Researcher: The starting design is a nanobody against a DUF309 domain-containing protein from Thermodesulfobacteriota.

The target sequence is: MMSDDRSPIPGAERSDPTAPLRFEPFQDRPSRDIRNTLSEALAQAITSGGAEPFEQAAARLRLEHPADIYRDYIADRLARYRRALAAISLGITDPLRQGMVLWNERLFFEVHEVLEHAWLQADGRRKLLLQALIRAAGVYIKLEFGYDRQAAKMAGRAREVLATSGDLLRDYFDPADLLAALATLDPVPPQLGPGPDIRHD

The nanobody sequence is: QWQLVESGGGLVQAGGSLRLSCTASGFISDDTSAGWYRQTAGNEREWVAFIGFGGRTFYADSVKGRFTISRDNAKNTVYLQMNSLKPEDTAVYYCAAYNEITELESWGQGTPVTVSS

Modelled complex:
């Protein structure tokens, strides 16, 4: 009989040398440094319109971190970053829509990082929408690494704002699937604004 | 709930420097976002500098190049290094912080900064 209790320790760094090595940015310093460096480089690439910032960062990080868990993460993120940048470069200039592109590539940390500056600059109902999407991304960041209790707490707050913002969100996406996923902590996040356009016929 | 205490404010001549500190009663980590805001009498608080969840920094245009925000996790402290101060920087400076994992958020009580010509 086995217990699977994974209660994360806030702010703690992993120091047990016998623990299985895995990519985990909350407890493993190289994981955190790689995540932060790549996401910053993606933000630079979105601003400049070119992939050079994250391609160069990834090349350096692969030399500095030869273990497979780090190289696998870097390769996975490069593939998603290239797709996201290509989509954004087709003329998506609204930060909230850029965040939706990143969300649909399951780049939840990057959603959080890219939208923070827009959120700082925003006011009124747009600030609420940005905050809601940032919090929803935070839920999936926590779920990705097994912080289910913390994800549940944040999901409750995100759902409150999303539920009251329904009309404002219709210019961007229908929030129903996201609300349902947050209510159950569904580990498979819905796409935002999937293929079907909201037609104005 | 965090208690945040600002310090390092005071009177300084134009062109001078100050370093503001914001010490938290709880743990600060790389997953803590924090910001400095300032307020003059009769006005709303305005954002000055922000260090985000992933450590990315942002600055209001009026302070970009002169101010630097940073974190020292070992000391549970967020700093604002203010260089090349101008009389227009005179305000009460407030610290705010949010830890994504513990969901603690708080504001400090404010520290006054006066820049004389």

How does it sit?

Modeller: The structures and binding effects are all predictions, not measurements, and may be mistaken. The nanobody covers a mostly helical surface. Its framework W47 and CDR2 residues F50 and F58 gather around target L120, while its F53 lies against target F26, F109 and H112. CDR1 and CDR3 add salt bridges.

Researcher: What does R to K at binder position 56 do?

Modeller: R56, in CDR2, rests against target E40. With lysine, predicted affinity decreases sharply, and no reliable pose emerges. The charge is unchanged, so arginine's reach or hydrogen bonding probably matters.

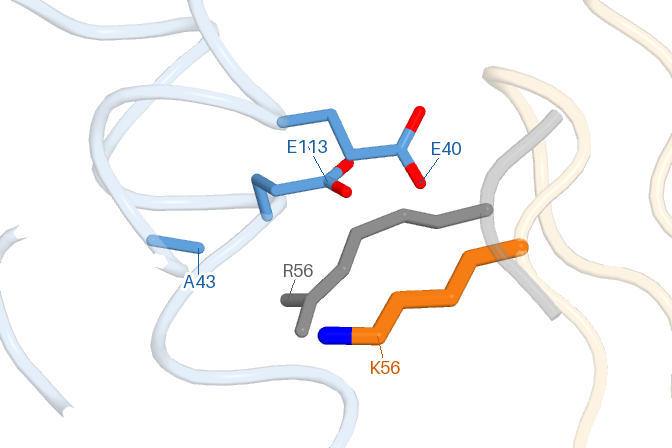
R to K at position 56 near target E40 and E113, with the old side chain gray, the new one orange and target residues blue. The close-ups each come from a single predicted structure, whose polar contacts are dashed; some don't hold up in repeat predictions, and the text doesn't count them.

Researcher: And F to S at position 50?

Modeller: F50 touches target E116, W119 and L120. The modelled interface deteriorates badly, leaving the binder's placement uncertain. Serine is probably too small and polar to cover this patch.

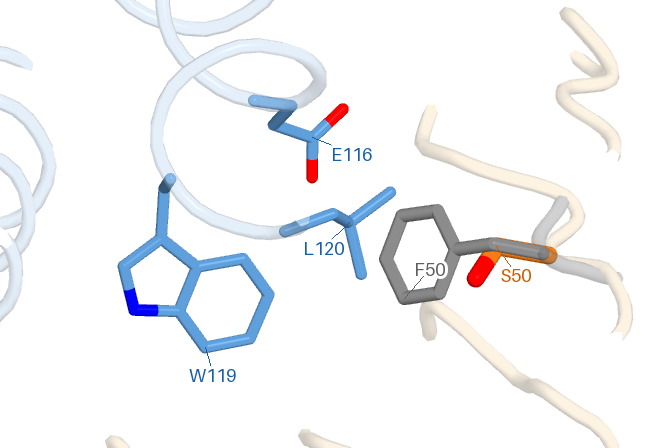
F to S at position 50, overlaid on the earlier pose, with target E116, W119 and L120.

Researcher: What about G to Y at position 54?

Modeller: This CDR2 glycine makes backbone hydrogen bonds to target N36 and E113. Predicted affinity increases, making this variant the current lead. Tyrosine keeps the N36 bond and nestles against target F26, F109, H112 and I141. The pose shifts: binder Y98 gains a hydrogen bond to target R135, while CDR1 loses salt bridges to target R32 and R35. Burying the ring plausibly outweighs those losses.

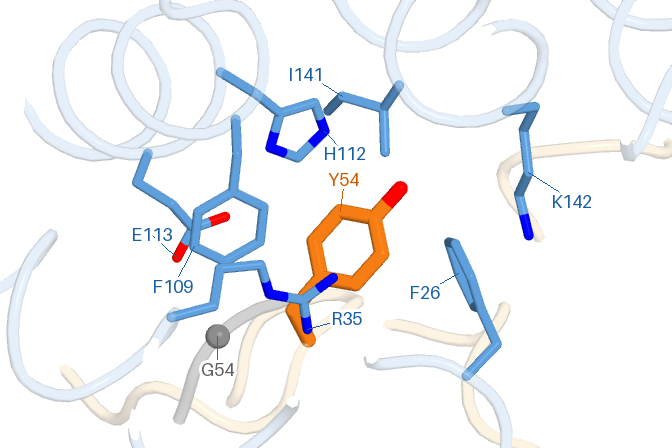
G to Y at position 54, with target F26, F109, H112 and I141.

Researcher: E to T at position 103?

Modeller: In the current lead, this CDR3 glutamate forms salt bridges with target R135 and R157. Predicted affinity is about unchanged, so E103 stays. Threonine hydrogen-bonds to R135 in a shifted pose, and new contacts, including binder Y98 against target W119, may offset the lost charge pairing.

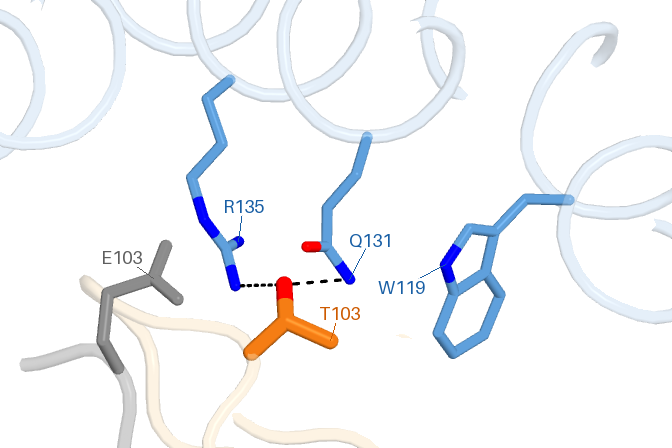
E to T at position 103, with the old binder overlaid on the new pose beside target W119 and R135.

Researcher: How does R to Y at position 56 fare?

Modeller: The arginine lies against target E40. Predicted affinity decreases steeply, with no dependable pose. Neither lysine nor tyrosine substitutes, which suggests a need for arginine's flat, charged guanidinium group beside this acidic surface.

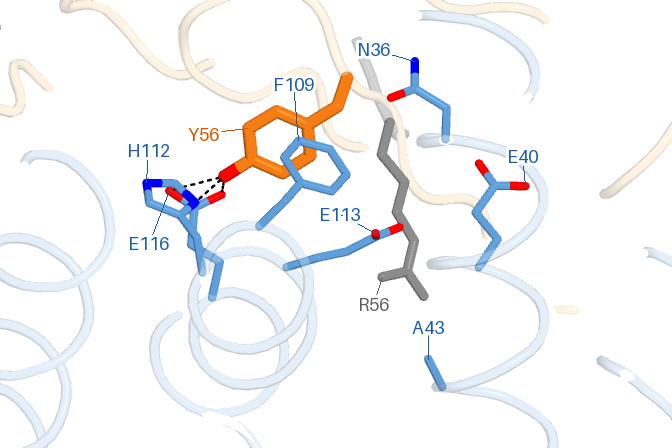
R to Y at position 56, with target N36, E40 and E113.

Researcher: And F to H at position 58?

Modeller: F58 contacts target H117 and L120. The modelled interface improves, and H58 joins Y54 in the current lead. Histidine retains both contacts, also touches target E116, and hydrogen-bonds to E116 and H117. A polar ring seems to suit this partly polar site.

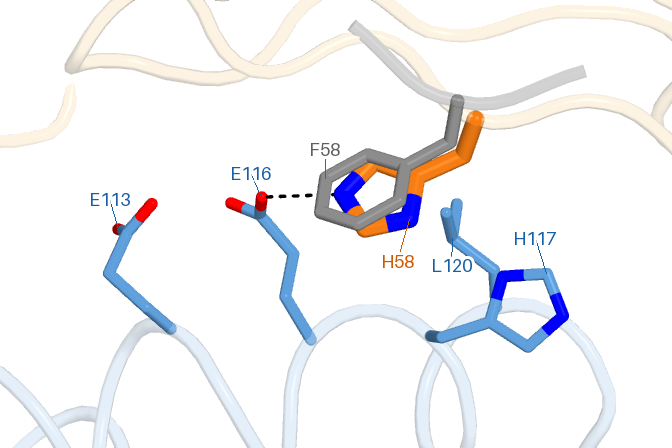
F to H at position 58, with target E116, H117 and L120.

Researcher: What about H to K at position 58?

Modeller: That replaces the ring touching target E116, H117 and L120. The modelled interface deteriorates severely, and the binder has no convincing placement. A flexible lysine probably cannot reproduce the packing that either ring offers.

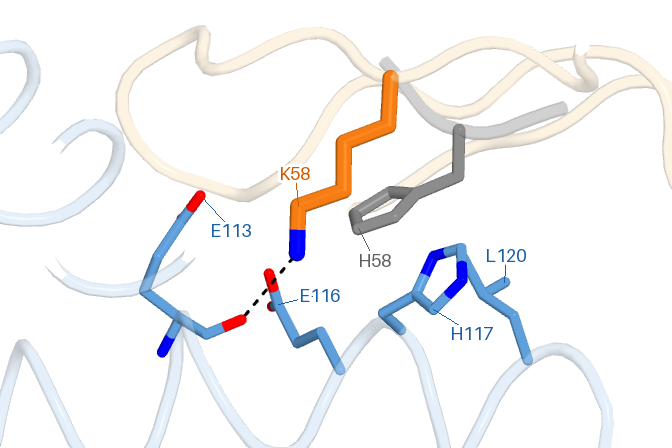
H to K at position 58, with target E116, H117 and L120.

Researcher: F to W at position 50?

Modeller: F50 sits against target E116, W119 and L120. Predicted affinity holds roughly steady, so phenylalanine stays. Tryptophan keeps the W119 and L120 contacts but not the one with E116. Either aromatic ring apparently covers the patch adequately.

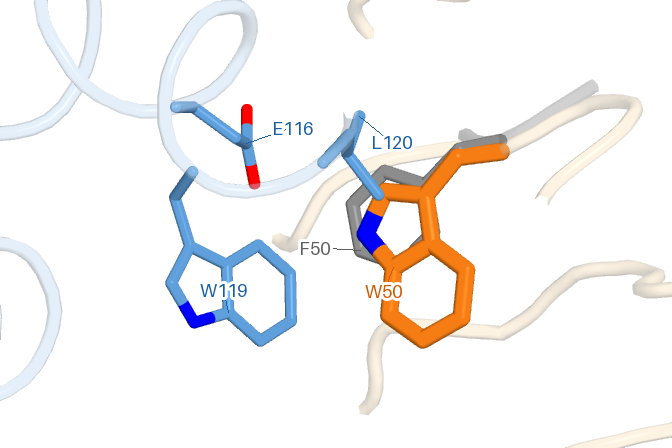
F to W at position 50, with target E116, W119 and L120.

Researcher: What happens with G to F at position 52?

Modeller: This CDR2 glycine only grazes target E116. Predicted affinity decreases greatly, and no clear pose remains. There may be no room for a ring, or the loop may need glycine's flexibility.

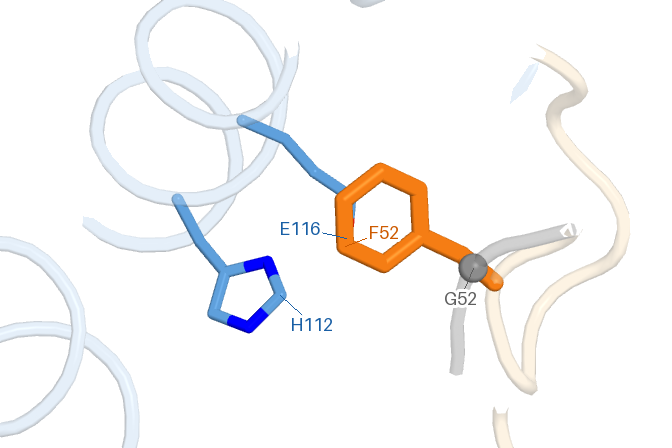
G to F at position 52, overlaid on the earlier pose, with target H112 and E116.

Researcher: And I to W at position 101?

Modeller: I101, in CDR3, leans on target Q150 and M154. The modelled interface deteriorates. Tryptophan reaches target K153, M154 and R157, and its backbone bonds to R135, but the pose shifts and binder Y54 loses target F109, H112 and I141. Added bulk in one loop seems to cost packing in another.

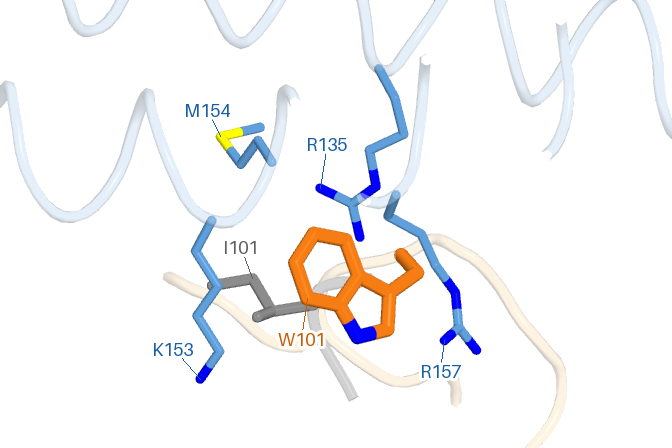
I to W at position 101, with the old binder overlaid on the new pose beside target K153, M154 and R157.

Researcher: What does Y to G at position 54 do, now that H58 is present?

Modeller: Y54 contacts target F109, H112, E113 and I141. With glycine restored, predicted affinity decreases. Its backbone bonds to E113, and binder F53 moves onto F109 and H112 as the pose shifts, apparently without making up for the tyrosine.

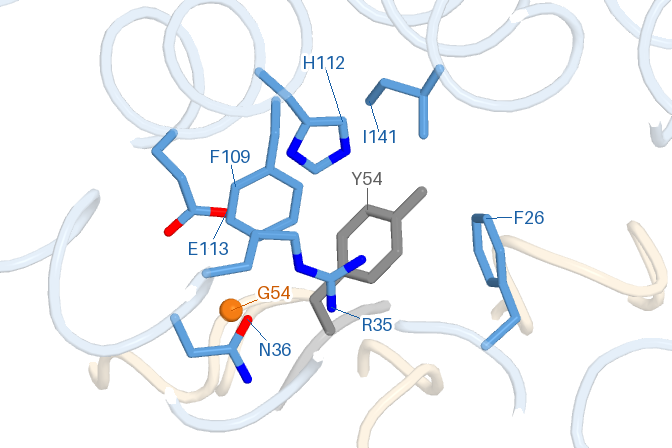
Y to G at position 54, with target F109, H112, E113 and I141.

Researcher: And Y to Q at position 54?

Modeller: The tyrosine again starts against target F109, H112, E113 and I141. The modelled interface deteriorates, so Y54 stays. In a shifted pose, glutamine hydrogen-bonds to target R35 and touches F109, while its backbone bonds to N36. Polar contacts seem a poor exchange for the ring's broad packing.

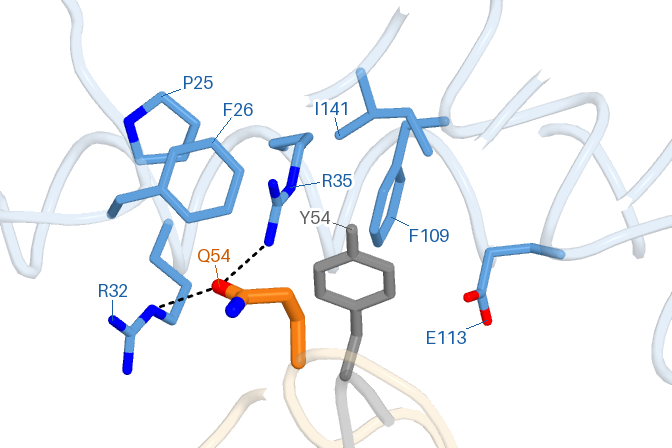
Y to Q at position 54, with target R35, F109 and I141.

Researcher: How about G to H at position 52?

Modeller: G52 makes only glancing contact with target E116. Predicted affinity decreases sharply, with no trustworthy pose. Polar and nonpolar rings fare alike, pointing to crowding or backbone geometry.

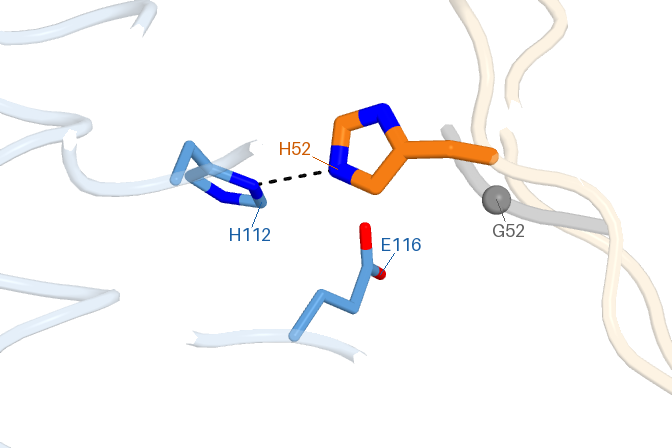
G to H at position 52, with target H112 and E116.

Researcher: F to R at position 50?

Modeller: F50 covers target E116, W119 and L120. The modelled interface deteriorates heavily, and the pose is unresolved. Although arginine could in principle pair with E116, the variants here suggest that aromatic packing matters more.

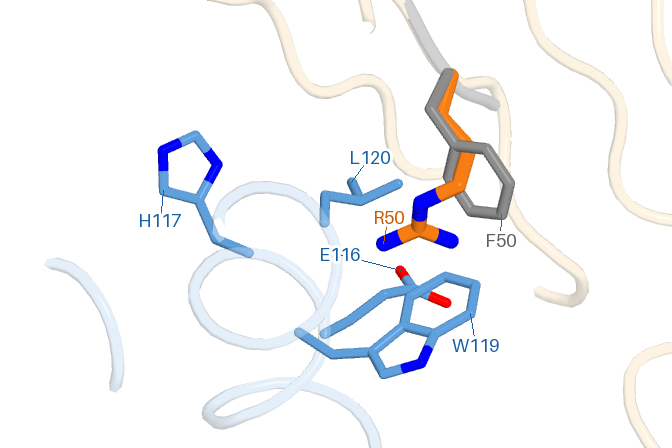
F to R at position 50, overlaid on the earlier pose, with target E116, W119 and L120.

Researcher: And T to I at position 57?

Modeller: T57, in CDR2, has no persistent contact with the target. Predicted affinity increases greatly, and this variant becomes the current lead. Isoleucine makes no lasting contact either, though binder F53 gains a backbone hydrogen bond to target E116. The mutation may adjust the loop's shape, but the contacts do not explain so large a gain.

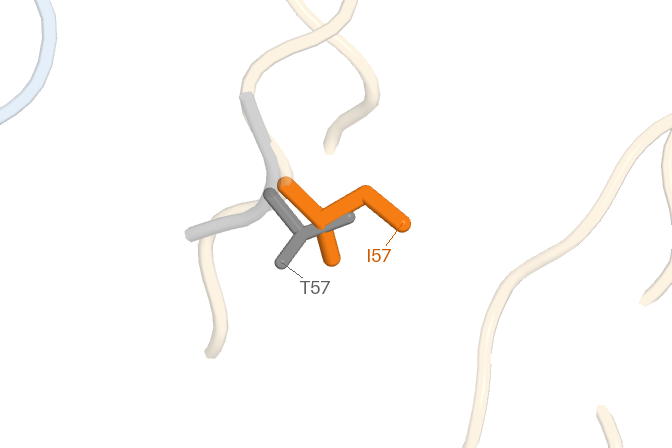
T to I at position 57, with no target residue near enough to draw.

Researcher: Which design ranks best overall?

Modeller: The one combining G to Y at position 54, T to I at position 57 and F to H at position 58. Its interface is confidently modelled, and its predicted affinity is far above that of the start.

Its sequence is: QWQLVESGGGLVQAGGSLRLSCTASGFISDDTSAGWYRQTAGNEREWVAFIGFYGRIHYADSVKGRFTISRDNAKNTVYLQMNSLKPEDTAVYYCAAYNEITELESWGQGTPVTVSS

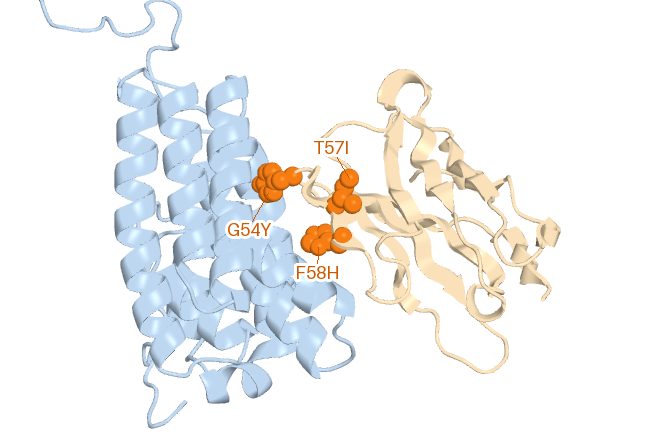
The whole final complex, with the target pale blue, the binder pale orange and side chains that differ from the start as orange spheres.

Researcher: What does this target want from a binder?

Modeller: The predictions favor an interface built around CDR2. They prefer an aromatic residue at position 50 over target W119 and L120, with binder W47 alongside, and tyrosine at 54 against target F26, F109, H112 and I141. Arginine suits 56, where it bonds to the backbone of target E113, and histidine suits 58, bonding to target E116 and H117. Glycine is favored at 52 and isoleucine at 57, the latter probably for an indirect effect.

In CDR3, Y98 and E100 hydrogen-bond to target R135 and H112 respectively, and isoleucine at 101 covers target M154. Position 103 accepts glutamate or threonine facing target R135. The predictions argue against rings at 52, serine or arginine at 50, losing the ring at 54, lysine or tyrosine at 56, lysine at 58 and tryptophan at 101.